# Editing a minibinder against pectin degradation protein

The target is pectin degradation protein from Halalkalibacterium halodurans.

Target sequence: MDFELWEYPEPGIKRKLYKPGEKLMIMKVVFEEGAEGASHSHPHEQLTYCLKGDMEFTIKGKVKRIQEGEVLTIPPHAVHGAKALAPSIILDVFTPLREDLLSDTSSV

Starting minibinder, 92 residues: SMERVIREVERAIREFERRIEEFRRFFEREAPPELRREFERSREALMEVIELIREGLRRARTRAEVERLLRAIRQNAKNGLRYLRLLAERVQ

All structures and effects on binding described here are predicted by a model, and none is an experimental result.

## Helix 3 at target Pro43 and Glu99, helix 2 at target His77

The first mutant, p.Tyr83Met in binder helix 3, is expected to help. Tyr83 rests against target Pro43 alone, whereas Met83 also reaches target His42 and Asp100. A flexible, unbranched side chain probably settles among these residues more easily than a rigid ring. This mutant becomes the template, the leading design on which new edits are made.

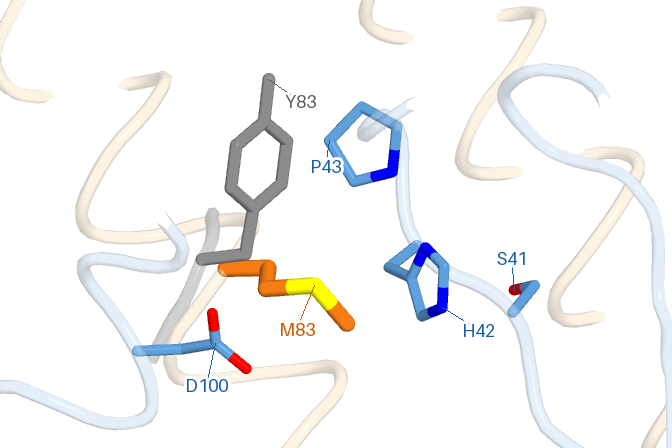
The p.Tyr83Met edit, with the old side chain in gray, the new one in orange, and target Ser41, His42, Pro43 and Asp100 in blue. Dashes in these pictures mark polar contacts in a single prediction; the text follows the consensus of the predictions, so the two can differ.

In helix 2, p.Glu38Asp is expected to hurt. Binder Glu38 hydrogen-bonds to target His77, while Asp38 only grazes it. The charge is the same but the side chain is one methylene shorter, so reach is the likely problem. A new salt bridge between binder Arg82 and target Asp104 does not make up the difference, and the template keeps Glu38.

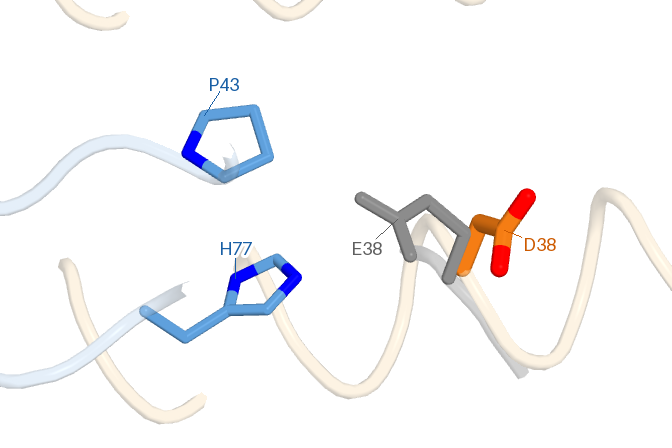
The p.Glu38Asp edit beside target Pro43 and His77.

The helix 3 pair p.Asn76Thr/p.Met83His is expected to hurt badly. The mutant cannot be placed reliably on the target, so there are no new contacts to read. In the template, Asn76 hydrogen-bonds to the backbone of target Ser39 and lies against target His40. The shorter, beta-branched threonine may miss that bond, and histidine may fit poorly where methionine bends into place. The two effects cannot be separated, and both edits are dropped.

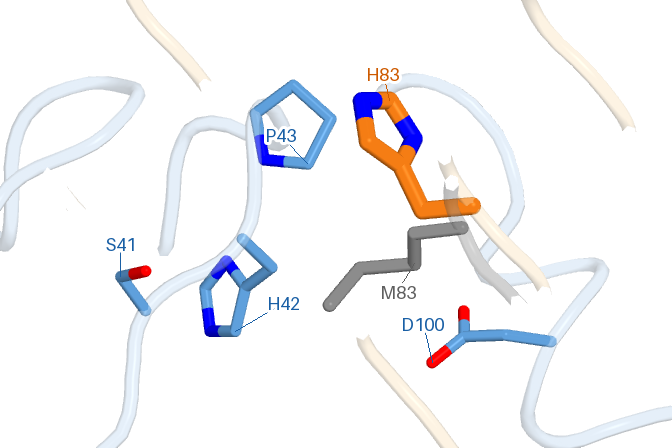
The p.Met83His edit with target Ser41, His42, Pro43 and Asp100.

Farther along helix 3, p.Leu86His is predicted to hurt. Leu86 leans on target Glu99, and His86 finds no lasting partner. The methylenes of a glutamate offer a small nonpolar surface, which plausibly suits an aliphatic side chain better than a polar ring. Leu86 stays.

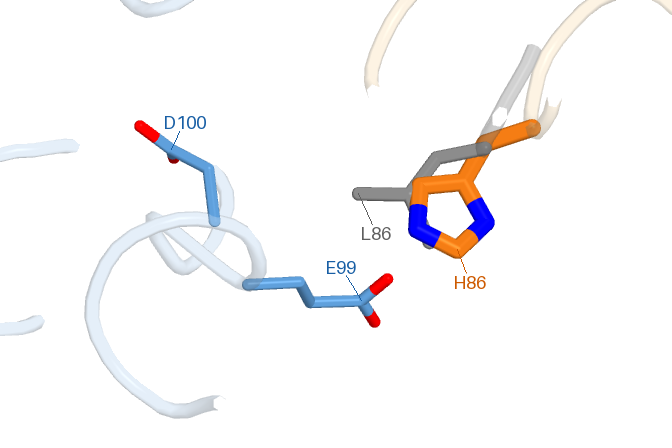
Target Glu99 and Asp100 next to the p.Leu86His edit.

With p.Arg41Gly in helix 2, the prediction is that binding is hurt severely. Arg41 lies against target His77, but glycine hardly meets it, and the hydrogen bond from binder Glu38 to that histidine disappears too. Glycine has no side chain and favors helices poorly, so it may loosen this whole stretch. The template is unchanged.

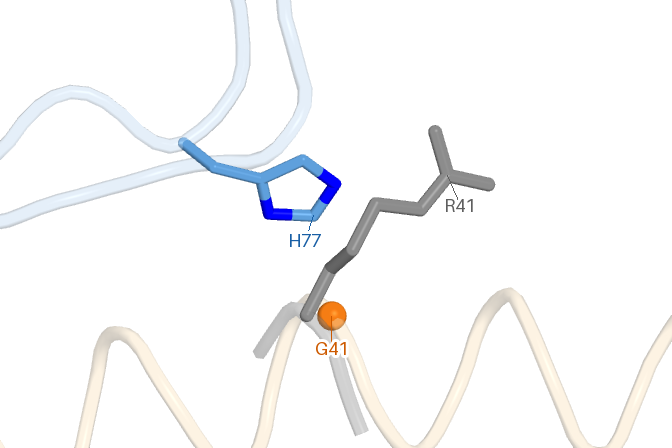
The p.Arg41Gly edit and target His77.

## Helix 3 facing target Asp100

The edit p.Arg82Lys is expected to make no real difference. Lys82 sits against target Asp100 as arginine does, and adds a hydrogen bond to its backbone. Both side chains are long and positive, and the new bond may merely replace one to water. The template retains Arg82.

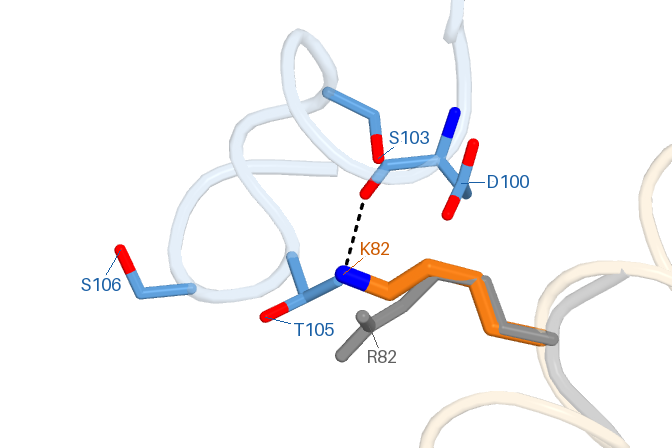
The p.Arg82Lys edit among target Asp100, Ser103, Thr105 and Ser106.

One helical turn away, p.Asn79His is expected to help. Asn79 has no consistent contact with the target, while His79 hydrogen-bonds to target Asp100. Histidine extends a little farther and carries a ring NH that is a good donor for an acidic partner, which likely lets it bridge the gap. His79 joins Met83 in the template.

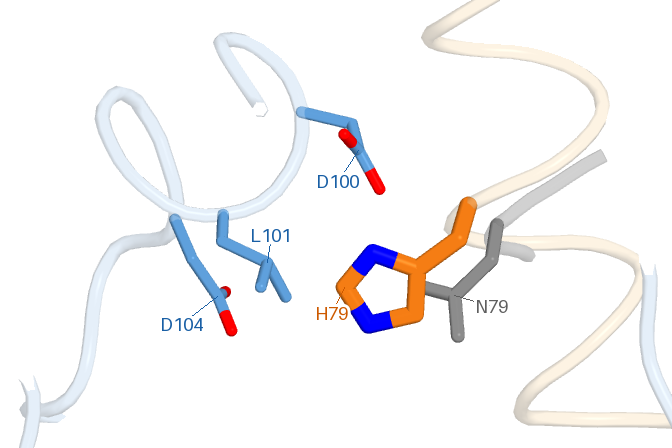
The p.Asn79His edit with target Asp100, Leu101 and Asp104.

## Both helices around target Glu36, Ser41 and Asp100

Combining edits in helices 2 and 3, p.Leu46Glu/p.Arg68Tyr is expected to hurt a great deal. Glu46, like leucine, only skims target Ser41. Tyr68 turns a marginal contact with target Glu36 into packing and a hydrogen bond, and binder Gln75 picks up target Glu10. However, binder Arg71 loses target Pro11, and binder Asn76 loses both its bond to target Ser39 and its contact with target His40.

The local gains seem to come at the expense of more valuable contacts. Tyrosine may shift helix 3, or a charge replacing Leu46 may disturb the packing between the binder's helices. Neither edit is kept.

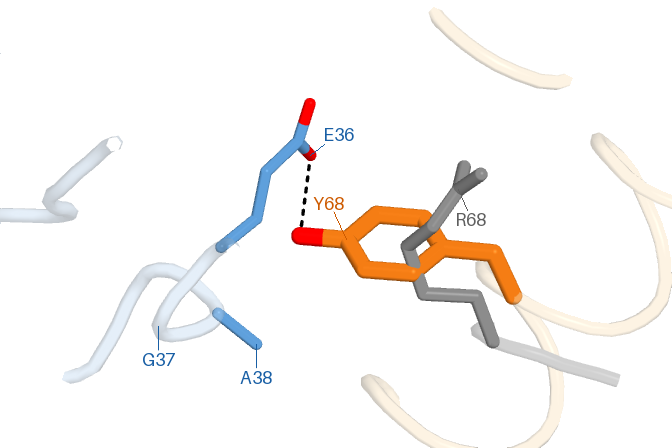
The p.Arg68Tyr edit beside target Glu36, Gly37 and Ala38.

On its own, p.Arg68Pro is predicted neither to help nor to hurt. Arg68 makes only glancing contact with target Glu36 in this template, so little is lost when proline gives that up. Proline usually strains a helix, and may be tolerated here because it sits early in helix 3. Arg68 remains.

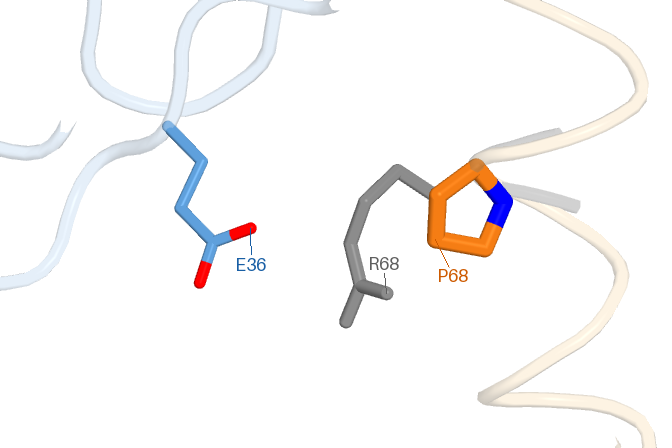
Target Glu36 and the p.Arg68Pro edit.

The mutant p.Leu46Phe/p.Arg82Leu is expected to help. Phe46 stays at the fringe of target Ser41. Leu82 still lies against target Asp100 but cannot make the hydrogen bond to target Ser103 that Arg82 has in this template, and binder Ala45 eases away from target His77.

These contacts do not explain the gain. Phenylalanine might fill space between the binder's helices, or leucine might provide the same packing with less flexibility to lose on binding. Both edits enter the template, with the credit unassigned.

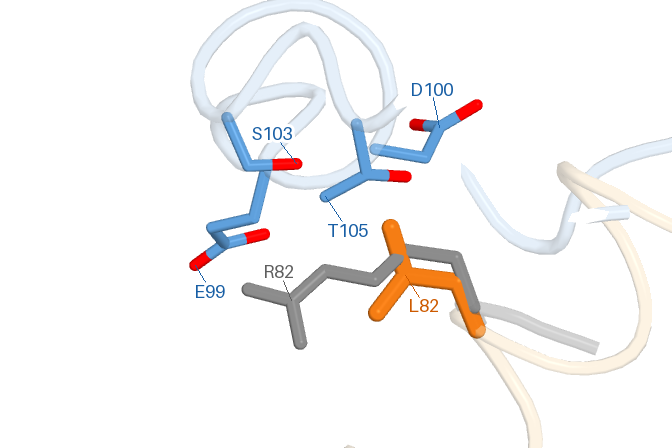
The p.Arg82Leu edit with target Glu99, Asp100, Ser103 and Thr105.

## Around target His77 and Glu99

Next, p.Ala45Asp/p.Ala77Pro is expected to hurt heavily. The binder docks in a different arrangement. Ala45 in helix 2 lightly brushes target Ser41, His77 and Val79, and Asp45 holds none of them. Binder position 77 has no regular contact with the target before or after. A proline in the middle of helix 3 could kink it, and aspartate could be costly to strip of water at the interface. Either might move the binder, and both are discarded.

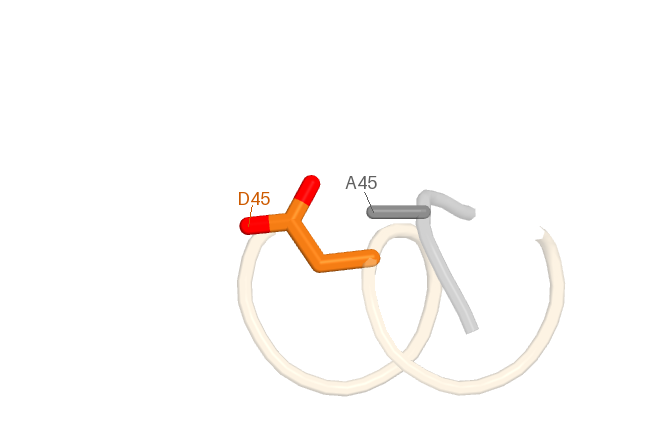
The p.Ala45Asp edit, with the old binder overlaid on the new pose and no target residue near enough to draw.

Little change is expected from p.Arg41Leu. Leucine covers target His77 much as arginine does. Taken with the glycine mutant, this suggests that binder position 41 needs a helix-friendly side chain with some bulk, and that the positive charge is dispensable. The template keeps Arg41.

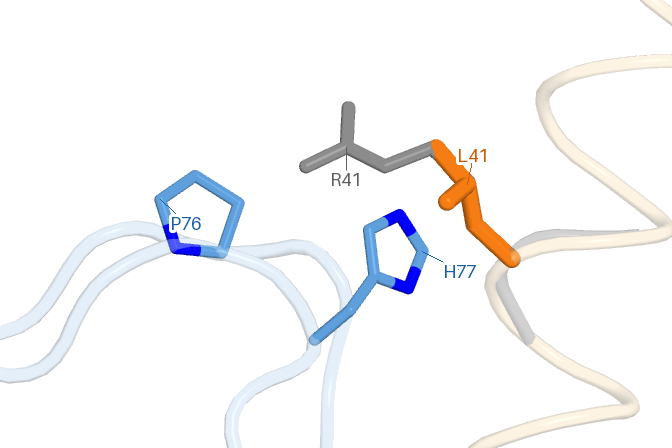
The p.Arg41Leu edit near target Pro76 and His77.

The isomer swap p.Leu86Ile is predicted to be neutral. Leu86 has only a faint contact with target Glu99 in the current template, and Ile86 makes a fuller one without any evident benefit. Either aliphatic residue seems adequate at this edge of the interface, so Leu86 is left in place.

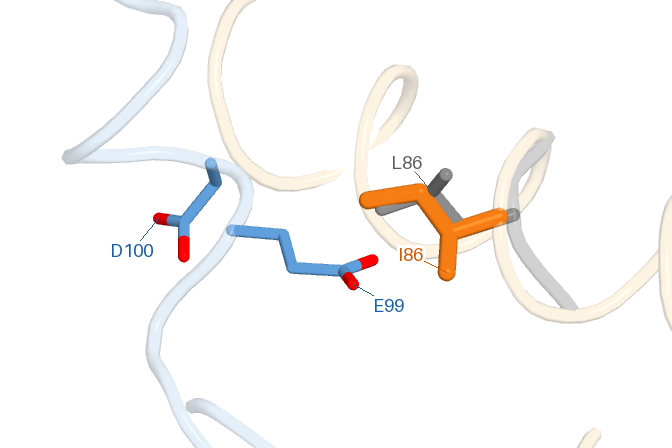
The p.Leu86Ile edit alongside target Glu99 and Asp100.

## The target's His40 loop and its neighbors

Together, the helix 3 edits p.Gln75Tyr/p.Met83Asn are expected to help. Gln75, which bonds to the backbone of target Pro9 in the starting design, has no stable partner in this template. Tyr75 lays its ring against target His40, a favorable kind of pairing between aromatic side chains. Asn83 gives up target His42 but holds on to Pro43 and Asp100.

On helix 2, binder Glu38 gains packing against target His77, and binder Ser42 gains a hydrogen bond to it. The tyrosine contact is a tempting explanation, but no mutant isolates it. Both edits are carried forward.

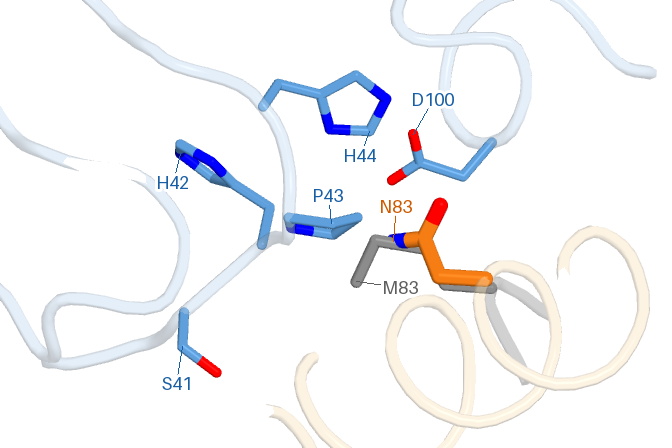
The p.Met83Asn edit with target Ser41, His42, Pro43, His44 and Asp100.

Tried on this new template, p.Arg41Leu is expected to leave binding about where it is. Leu41 preserves the contact with target His77, although binder Glu38 no longer packs against that histidine and binder Ser42 loses its bond to it. Those two contacts may therefore be worth little, or leucine may compensate for them. Arg41 stays.

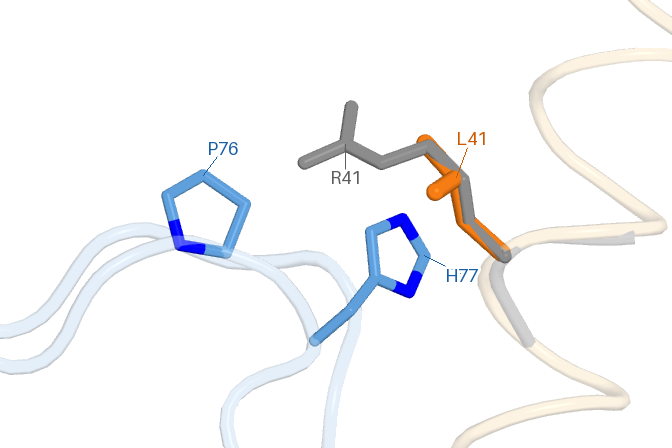
Target Pro76 and His77 with the p.Arg41Leu edit.

For p.Phe46Leu/p.Asn83Ala, the expectation is that it hurts greatly. Binder position 46 remains marginal to target Ser41 with either residue. Ala83 loses target Asp100 and scarcely reaches target Pro43, and a renewed contact between binder Ala45 and target His77 does not rescue the mutant. Alanine is probably too small to span the two target segments, though removing Phe46 could also cost packing within the binder. Neither edit is adopted.

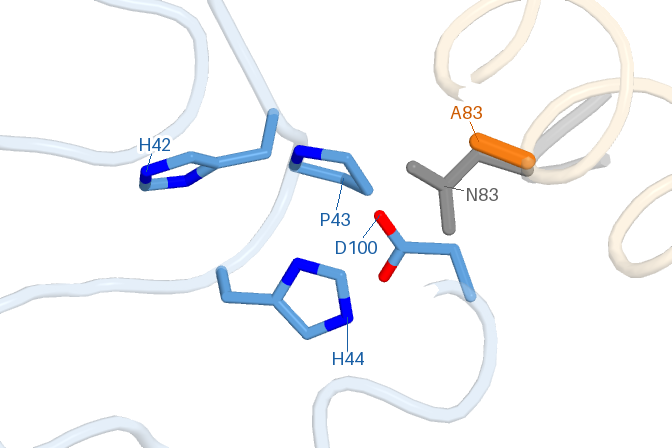
The p.Asn83Ala edit among target His42, Pro43, His44 and Asp100.

Enlarging two helix 3 side chains with p.Ala72Phe/p.Tyr75Trp is expected to hurt. Ala72 just brushes target Ala38, while Phe72 presses against both it and target Glu10. Trp75 leaves target His40 for Leu101. Elsewhere, binder Leu86 regains target Glu99, and binder Ser42 loses its bond to target His77. The added bulk makes new contacts, but they may be a poor trade for the ring pairing with target His40. The template keeps Ala72 and Tyr75.

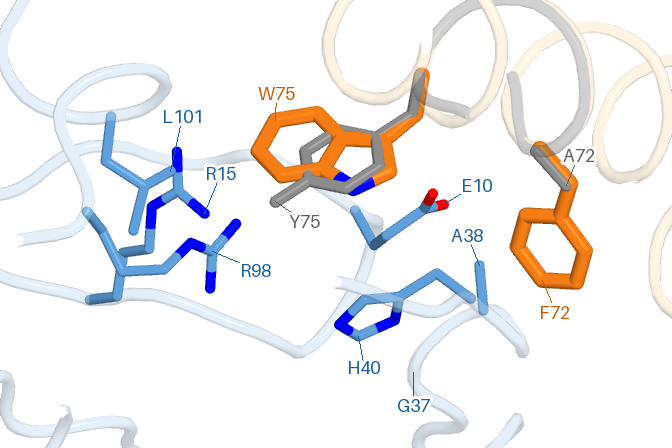
The p.Ala72Phe/p.Tyr75Trp edits with target residues including Glu10, Ala38, His40 and Leu101.

No appreciable effect is expected from p.Leu82Val. Valine still meets target Asp100, and binder His79 now nestles against that residue too, while the bond from binder Ser42 to target His77 drops out. Binder position 82 appears to need only a modest hydrocarbon surface, which arginine, lysine, leucine and valine all supply. Leu82 is retained.

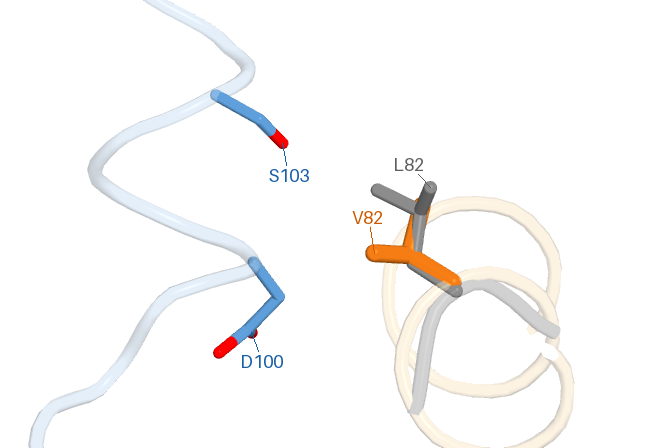
The p.Leu82Val edit next to target Asp100 and Ser103.

The mutant p.Ala45Phe/p.Arg68Tyr is expected to hurt severely. No trustworthy docked arrangement emerges, so only the old contacts offer clues. In this template Arg68 lies against target Glu36 and forms a salt bridge with it, which tyrosine cannot do. Ala45 sits close to target Ser41, His77 and Val79, where a phenyl ring may not fit. Either edit could be responsible, and neither is kept.

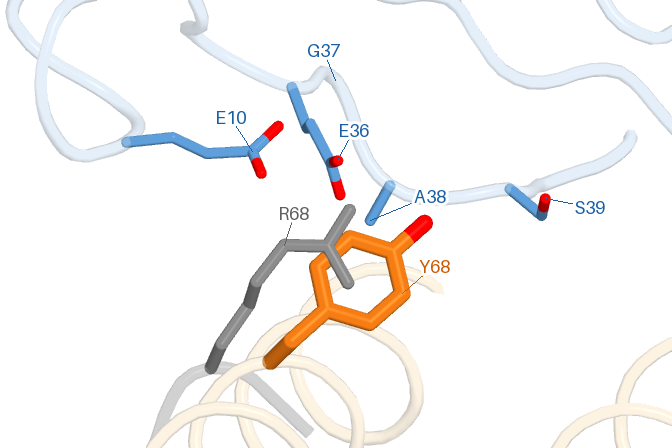
The p.Arg68Tyr edit with target Glu10, Glu36, Gly37, Ala38 and Ser39.

## The interface as a whole

The best design overall carries p.Leu46Phe/p.Gln75Tyr/p.Asn79His/p.Arg82Leu/p.Tyr83Asn relative to the start. It is predicted to be a far better binder than the starting design, and its interface is modelled with confidence.

Final sequence: SMERVIREVERAIREFERRIEEFRRFFEREAPPELRREFERSREAFMEVIELIREGLRRARTRAEVERLLRAIRYNAKHGLLNLRLLAERVQ

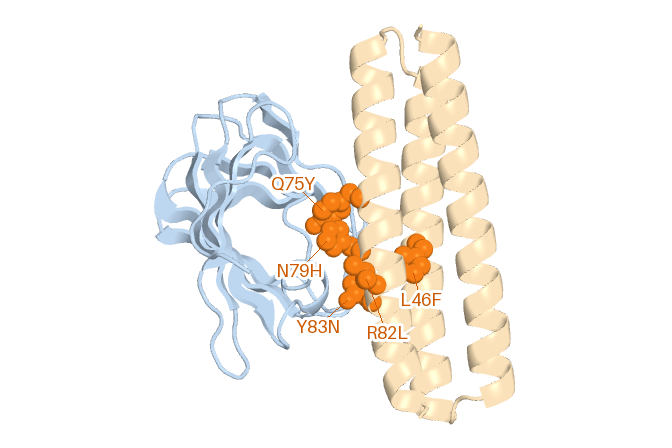
The final complex, with the target in pale blue, the binder in pale orange, and side chains that differ from the start as orange spheres.

On helix 2, the predictions favor surrounding target His77. That takes the reach of glutamate at binder position 38 and a substantial side chain at 41, either arginine or leucine. The hydrogen bond from binder Ser42 looks optional. Binder Glu48 and Val49 cover target Val79, with Val49 also meeting target His40, though neither is tested by an edit.

On helix 3, they favor Tyr75 and Asn76 against target His40, with Asn76 bonding to the backbone of target Ser39. Target Asp100 is best served by a hydrogen-bonding histidine at binder position 79, some hydrocarbon at 82, and a medium-sized residue at 83, methionine or asparagine, that also reaches target Pro43. At the edges, binder Arg68 pairs with target Glu36, binder Arg71 rests on target Pro11, and binder position 86 prefers leucine or isoleucine to histidine. Binder Phe46 is worth keeping, although its contribution is never isolated.

The predictions argue against shortening binder Glu38 or putting glycine at 41. From paired edits only, they also cast doubt on aspartate or phenylalanine at binder position 45, glutamate at 46, tyrosine at 68, extra bulk at 72 and 75, threonine at 76, proline at 77, and histidine or alanine at 83. Overall, they favor new contacts that leave the hold on target Ser39, His40, His77 and Asp100 intact.